# Reading a nanobody interface on endoribonuclease YbeY

The starting design is a nanobody modelled against endoribonuclease YbeY from Chloroflexota. Its CDR3 loop lies alongside a target strand, backbone to backbone, while CDR2 covers a neighbouring surface and CDR1 sits near an acidic stretch.

Target sequence: MSYEIFIHADPRYHHKIHDLEMIADTALHYLHAQPGDLTLVLADNETIQQLNNEFAGVNQPTDVLSFPNGDTDVETDRTYYGDIVLSIPFAEEQAREAGHSLKDELTLLILHGILHLLGFEHSDNRERQEMWSLQDEILAHLGSKITSPR

Starting nanobody: QVQLQESGGGLVQPGGSLRLSCAASGFTLSNHLISWVRQAPGEGREWVSYIIGGSGLKYYADSVKGRFTIARDNVKNTLYLLMDSLKSDDTAVYYCARTNGKIIIIGEPFPDAVWGQGTQVTVSS

Structure prediction before any mutation:
Amino acid sequence: MSYEIFIHADPRYHHKIHDLEMIADTALHYLHAQPGDLTLVLADNETIQQLNNEFAGVNQPTDVLSFPNGDTDVETDRTYYGDIVLSIPFAEEQAREAGHSLKDELTLLILHGILHLLGFEHSDNRERQEMWSLQDEILAHLGSKITSPR
Amino acid sequence: QVQLQESGGGLVQPGGSLRLSCAASGFTLSNHLISWVRQAPGEGREWVSYIIGGSGLKYYADSVKGRFTIARDNVKNTLYLLMDSLKSDDTAVYYCARTNGKIIIIGEPFPDAVWGQGTQVTVSS
């Protein structure tokens, strides 16, 4: 298998894991990523706020955080890309404000997280445009009508 | 070749502290979900704590929150459980485990896992 997508979910959100594996798998294939694995963590605002504070010094919830790893597993000889931590309640609120479904919002956040795990940045205008263009291409490939926020 | 070996158990009085170690070989510890699980005499296995791969996100059972700390040393490929304020109810064999499961519901029993042999913790006056 080219990619294994692990899902770790807060019990409150286990019913929201439909299609997330397929979304991540499709994105990695589209990007021609080397064989490797990642974990999607479905969490709440309190959990992601603690992570955001610990790793970025920002004591506020956010929608998604990416934790790159890049180590090769000596057992399988596969890359571990890292973790993508999603706040489901934050994503629910953003989807409502944007006028699209939670599924569309999670698709966008997972794509964003994967691009970060693969080393894309958005710290300057050129990087932001490159990242947004890739996200929009993959969203279209998945059949979504939404576009990356600007 | 995949092996987990626990150590650090022992007899301790209530209110005491212990540090458990789990040495991993045959795989990279930080690429997996690794956990501490305990089994009291005559009872089933109870999840205690775990740490998630790259994020280092840590989870604790309600019964140990604030008293136990999970930690990981990636250089030594070793997992730790620092146990403070021990109670008689903490008496159990403590195992470290690597889950084989693709989907994990946080706070629920693990599916199939690779287990160590366990280390006995006894809290007794």

Residues are numbered sequentially along each chain, not by an antibody scheme. Binder Lys102, Ile104 and Ile106 form the backbone pairing with target Ile7 and Ala9. Binder Gly54 and Ser55 hydrogen-bond to target Asp83, and binder Asn31 rests against target Tyr80. All structures and binding outcomes here are predictions from modelled interfaces, not measurements. Each design is built from the best one so far, the incumbent, and compared with it.

## Around the rim of the interface

Ile106Val, in CDR3, ranks about level with the starting design. Valine keeps the backbone hydrogen bond to target Ala9 but, being a carbon shorter, gives up isoleucine's packing against Ala9 and Asp10. Elsewhere, binder Tyr50 and Tyr59 gain contact with target His8, while binder His32 loses its hydrogen bond to target Asp73. These shifts may offset one another, and Ile106 stays.

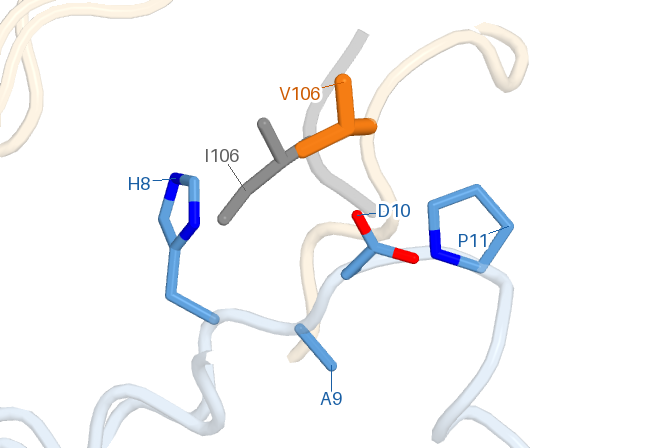
Ile106Val near target His8, Ala9, Asp10 and Pro11, with the old side chain in gray, the new one in orange and target residues in blue. Dashes in these pictures mark polar contacts in a single prediction; some don't hold up in repeat predictions, and the text doesn't count them.

Leu57Phe and Tyr59Asn, made together in CDR2, lower the predicted affinity. In the incumbent, Leu57 nestles against target Thr47 and Leu51, and Tyr59 grazes target Val41 and Thr47. The new design cannot be placed reliably on the target, so there are no new contacts to interpret and neither substitution can be blamed alone. Both are dropped.

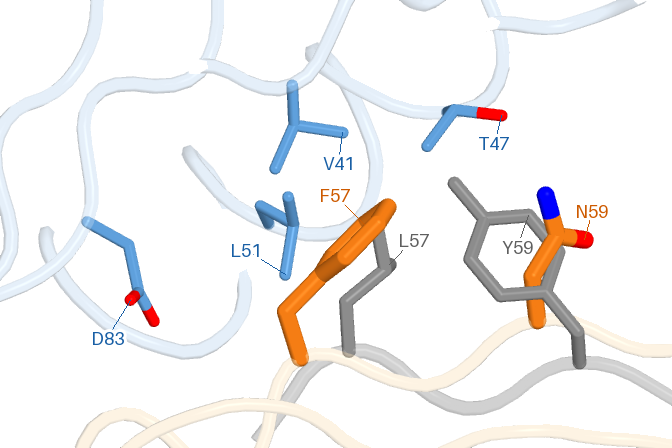
Leu57Phe and Tyr59Asn with target Val41, Thr47, Leu51 and Asp83.

Phe27His, in CDR1, leaves predicted affinity essentially unchanged. Phenylalanine only skims target Asp73, Val74 and Glu75, and the more polar histidine ring retains just a faint contact with Glu75. There seems to be little here to lose, and the starting design remains the incumbent.

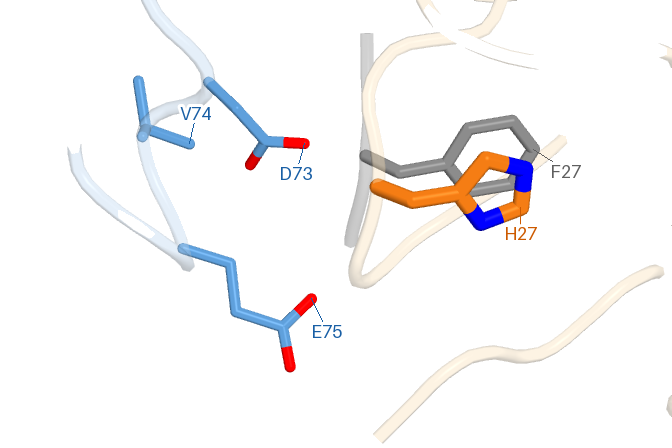
Phe27His beside target Asp73, Val74 and Glu75.

## CDR3 along the target strand

With Ile104Val, the nanobody is expected to be a stronger binder. Both residues pair their backbone with target Ile7 and Ala9 and lean against His8, so the contacts do not explain the gain. Valine keeps the beta-branched shape that suits an extended strand, and its smaller size may fit more easily. This design becomes the incumbent.

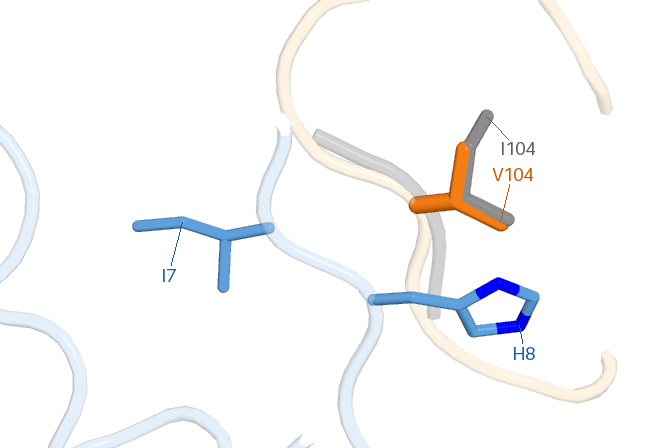
Ile104Val next to target Ile7 and His8.

Lys102Ser ranks lower than the new incumbent. Lysine's long, positively charged side chain forms salt bridges with target Glu4 and Glu21. Serine, short and neutral, preserves the backbone bond to target Ile7 but engages neither glutamate. The lost charge pairing is the likely cost, and Lys102 is retained.

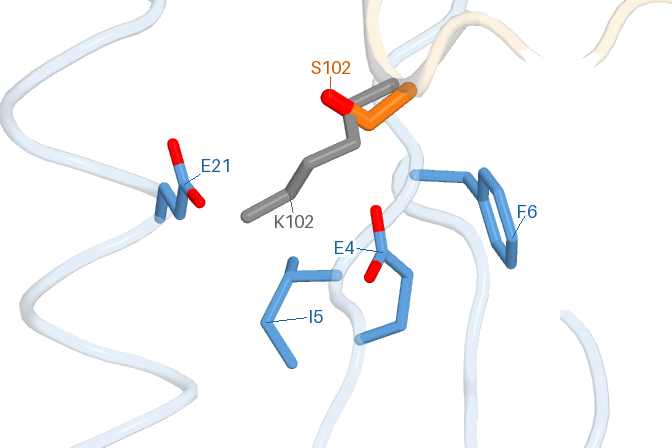
Lys102Ser among target Glu4, Ile5, Phe6 and Glu21.

With Ile106Pro, predicted affinity falls sharply. In the incumbent, isoleucine lies against target His8, Ala9 and Asp10 and shares a backbone hydrogen bond with Ala9. Proline contacts target His8 and Pro11, but that bond disappears, consistent with its having no amide hydrogen to donate. Farther away, binder Val2 and Arg98 lose target Glu75, and binder His32 loses target Asp73. Disrupting the pairing may shift how the whole nanobody sits. The substitution is discarded.

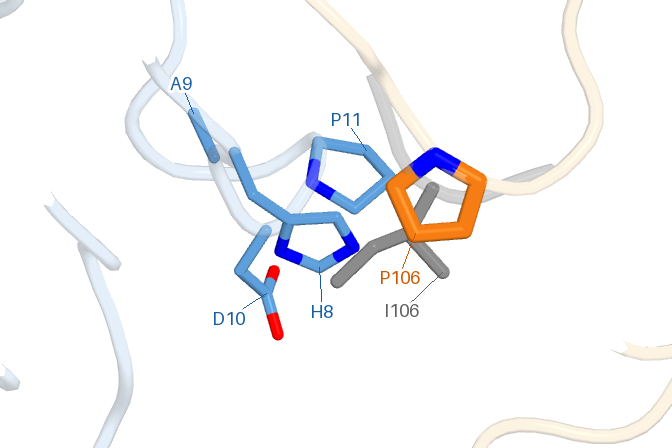
Ile106Pro alongside target His8, Ala9, Asp10 and Pro11.

## CDR1 and the acidic stretch

Phe27Leu makes no real difference to predicted affinity. The ring's glancing contacts with target Asp73, Val74 and Glu75 shrink to a light touch on Val74. An aromatic side chain appears unnecessary here, but leucine offers no advantage and is not kept.

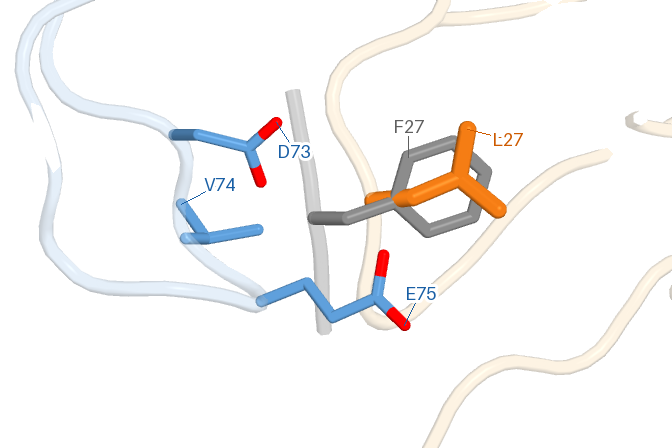
Phe27Leu near target Asp73, Val74 and Glu75.

Thr28Asn ranks about the same as the incumbent. Threonine sits at the fringe of target Thr72, Asp73 and Val74, whereas asparagine forms a hydrogen bond to the Thr72 backbone. A bond at the edge of an interface may do little more than replace one with water. Thr28 stays.

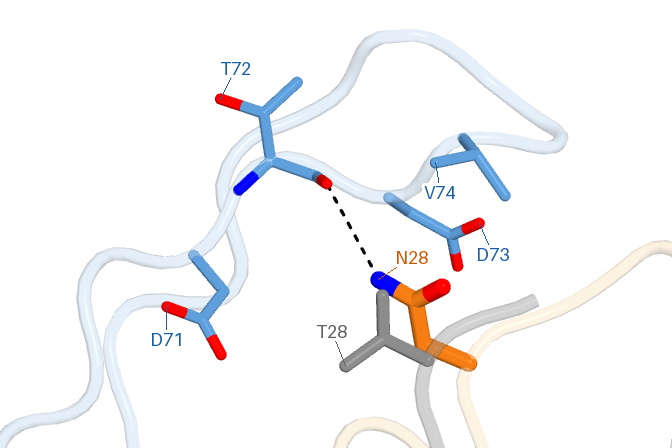
Thr28Asn with target Asp71, Thr72, Asp73 and Val74.

With Phe27Ile, predicted affinity holds steady. Isoleucine brushes target Val74 and Glu75, as phenylalanine does, and drops the faint contact with Asp73. Histidine, leucine and isoleucine all give the same result, suggesting that this position contributes little to the interface. The incumbent is unchanged.

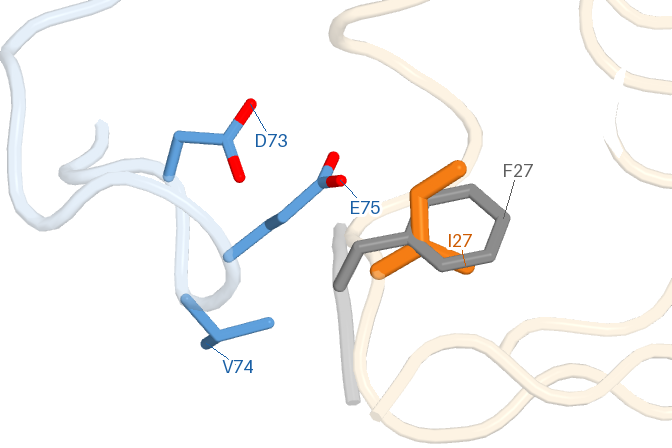
Phe27Ile facing target Asp73, Val74 and Glu75.

## The surface around target Tyr80

Gly54Val, in CDR2, raises predicted affinity. Glycine offers only a backbone hydrogen bond to target Asp83. Valine keeps that bond and adds a side chain that settles against target Phe67, Asn69 and Tyr80. Covering this partly aromatic patch with a compact nonpolar group plausibly accounts for the gain, and Val54 joins Val104 in the incumbent.

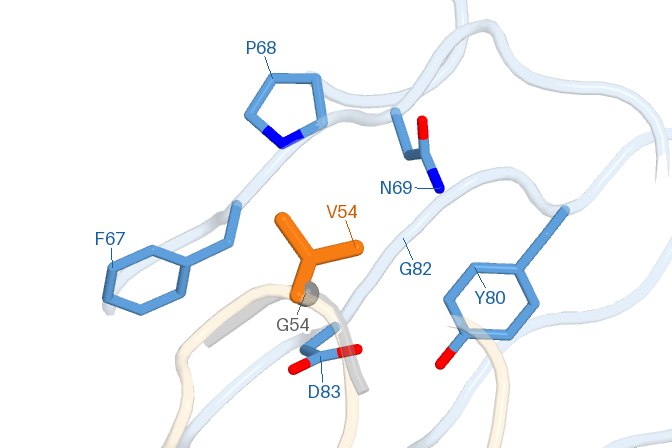
Gly54Val amid target Phe67, Asn69, Tyr80 and Asp83.

Asn31Arg, in CDR1, is expected to give a weaker binder. Asparagine hydrogen-bonds to target Asn69 and rests on Tyr80. Arginine keeps the Tyr80 contact and forms salt bridges with target Asp37 and Asp73, but gives up the Asn69 bond. The new charge pairs may not repay that loss plus the cost of immobilizing a long, well-hydrated side chain. Asn31 remains.

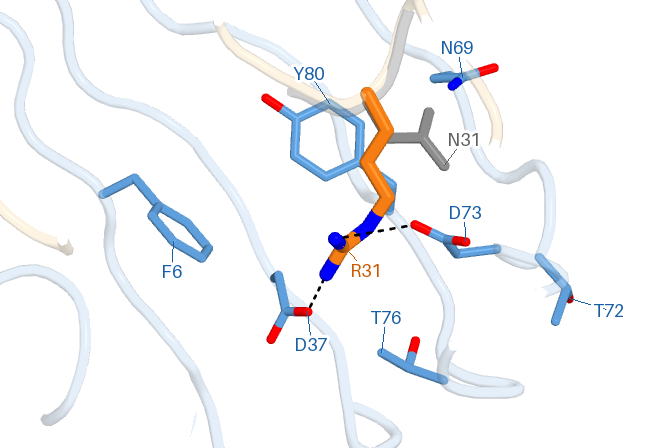
Asn31Arg with target Asp37, Asn69, Asp73 and Tyr80.

## The ends of the CDR3 strand

Gly101Asn ranks higher than the incumbent. Both residues make only marginal contact with target Phe6, so the contacts offer no explanation. One possibility is that replacing flexible glycine steadies the loop just before it pairs with the target. Asn101 is carried forward with Val54 and Val104.

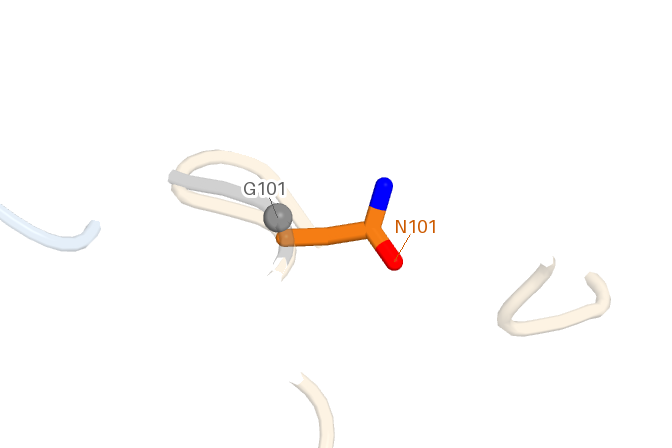
Gly101Asn, with no target residue close enough to be drawn.

Ile106Val, tried in this updated background, leaves predicted affinity about where it was. Once more the backbone bond to target Ala9 survives while the packing against Ala9 and Asp10 goes. Binder Ser55 also settles against target Asp83. Isoleucine's extra carbon looks dispensable, but the incumbent keeps it.

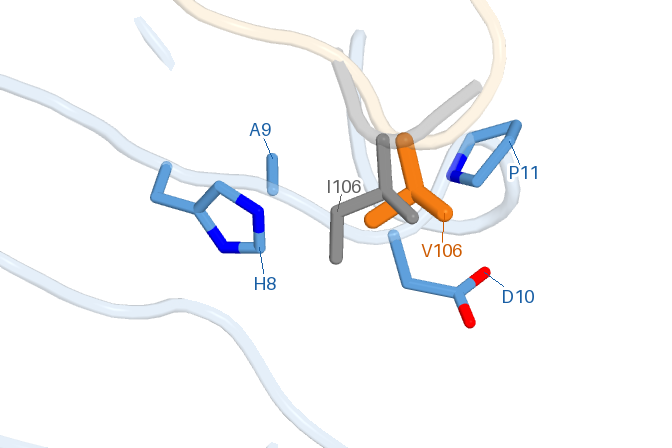
Ile106Val beside target His8, Ala9, Asp10 and Pro11.

## Flanking side chains in each loop

Ser30Thr, in CDR1, ranks on a par with the incumbent. Serine is just within reach of target Tyr80, and threonine adds an equally slight contact with target Asn69. The added methyl group probably buries too little surface to matter, and Ser30 stays.

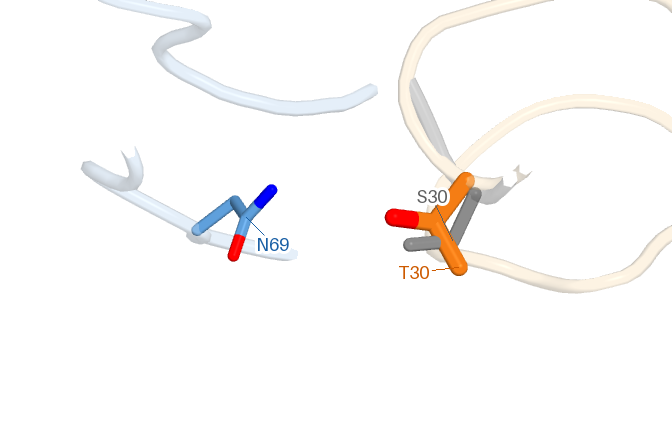
Ser30Thr near target Asn69.

Ile105Leu, in CDR3, is expected to bind about as well as the incumbent. Either isomer lies against target Pro11 and His14, so this spot seems to accept a nonpolar side chain of that size regardless of where it branches. Ile105 is retained.

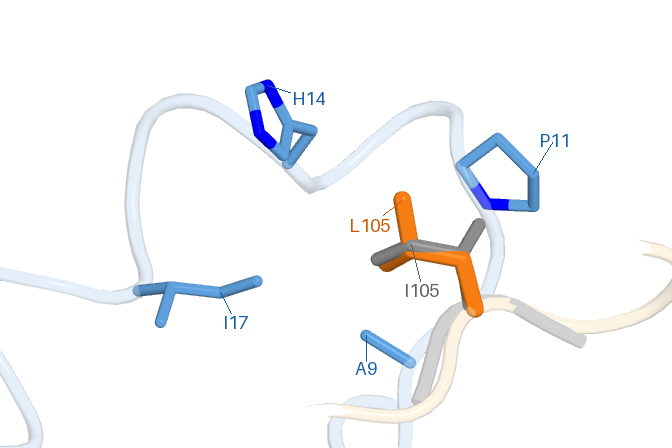
Ile105Leu with target Ala9, Pro11, His14 and Ile17.

Tyr59Leu, in CDR2, brings no appreciable change in predicted affinity. Tyrosine grazes target Val41 and Thr47, while leucine makes no consistent contact at all. Those light touches apparently count for little, and the incumbent stands.

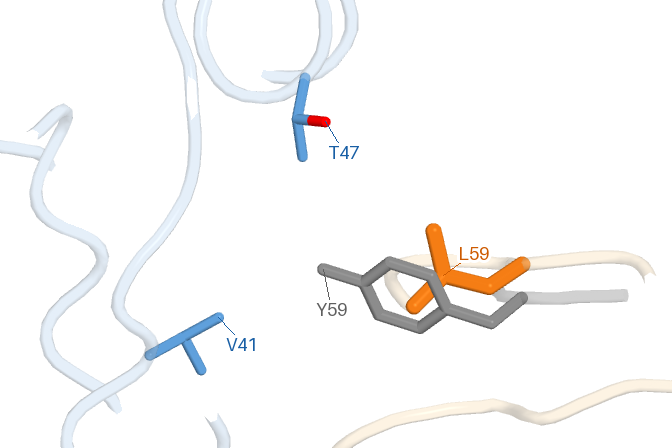
Tyr59Leu with target Val41 and Thr47.

## Facing target His8 and Asp83

When Val104Thr and Ile106Val are made together, predicted affinity rises. Threonine has nearly valine's shape, with a hydroxyl in place of one methyl. It keeps the backbone pairing with target Ile7 and Ala9, and where valine simply leaned on His8, it hydrogen-bonds to that histidine and adds a side-chain bond to the Ile7 backbone. Binder Val106 keeps its bond to target Ala9 and lies against His8 and Asp10, where isoleucine met Ala9 and Asp10.

The new hydrogen bonds are a plausible explanation, since Ile106Val alone is neutral on the same incumbent. However, Val104Thr is not tested alone, so the gain belongs to the pair. Both substitutions enter the incumbent.

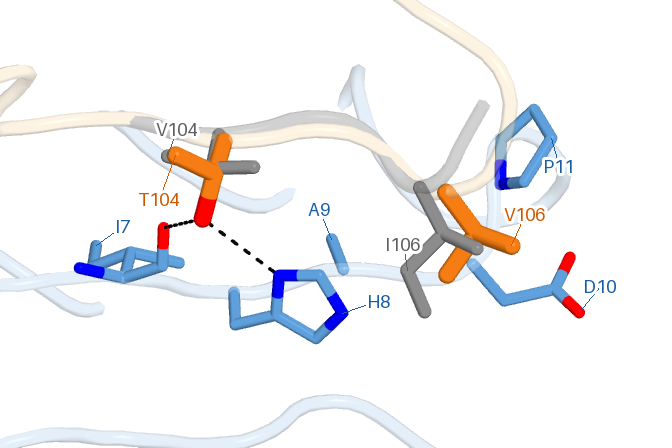
Val104Thr and Ile106Val along target Ile7, His8, Ala9, Asp10 and Pro11.

With Ser55Lys, in CDR2, predicted affinity is lower. Serine touches target Phe67 and hydrogen-bonds to target Asp83 through both its backbone and its side chain. Lysine might seem a natural partner for an aspartate, yet it loses those bonds, forms no salt bridge and lies against target Phe55 and Phe67. Binder Val54 also shifts its packing from target Phe67 to Asp83. Lysine is probably too long for this close arrangement, and Ser55 stays.

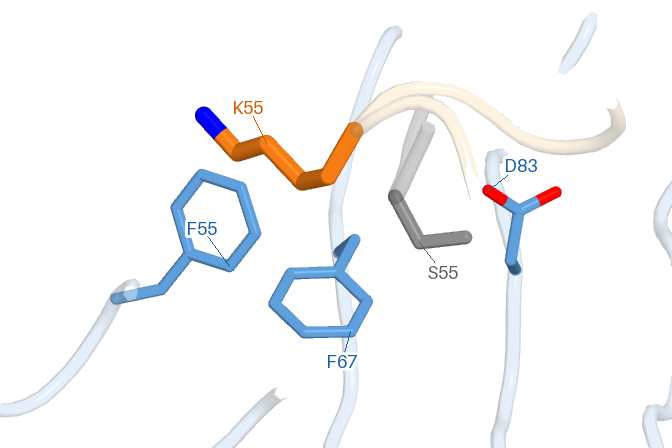
Binder substitution Ser55Lys with target Phe55, Phe67 and Asp83.

## The interface as a whole

The best design overall carries Gly54Val, Gly101Asn, Ile104Thr and Ile106Val relative to the starting nanobody, and its predicted affinity is far higher. Its interface is modelled with confidence.

Final nanobody: QVQLQESGGGLVQPGGSLRLSCAASGFTLSNHLISWVRQAPGEGREWVSYIIGVSGLKYYADSVKGRFTIARDNVKNTLYLLMDSLKSDDTAVYYCARTNNKITIVGEPFPDAVWGQGTQVTVSS

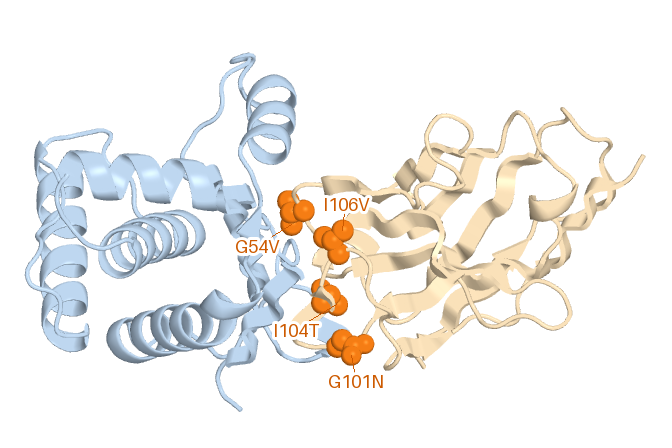
The whole final complex, with the target in pale blue, the binder in pale orange and the side chains that differ from the start as orange spheres.

Against this target, the predictions favor a CDR3 that pairs like a strand with target Ile7 and Ala9 through binder positions 102, 104 and 106. Along it, they favor lysine at 102 to reach target Glu4 and Glu21, and a small beta-branched residue at 104 beside target His8, with the best result from threonine combined with valine at 106. Nonpolar side chains at 103 and 105 cover target Ile17, Pro11 and His14. Asparagine is preferred to glycine at 101, for reasons the contacts do not reveal.

On the neighbouring surface, they favor compact, nonpolar valine at binder position 54 against target Phe67 and Tyr80, serine's short hydroxyl at 55 for target Asp83, and asparagine's amide at 31 for target Asn69. The single substitutions tried at binder positions 27, 28, 30, 59 and 105 make little difference.

The predictions argue most strongly against proline at 106. They also disfavor trading the charge at 102 for serine, combining Leu57Phe with Tyr59Asn, and putting long, positively charged side chains at 31 or 55, even with acidic target residues nearby.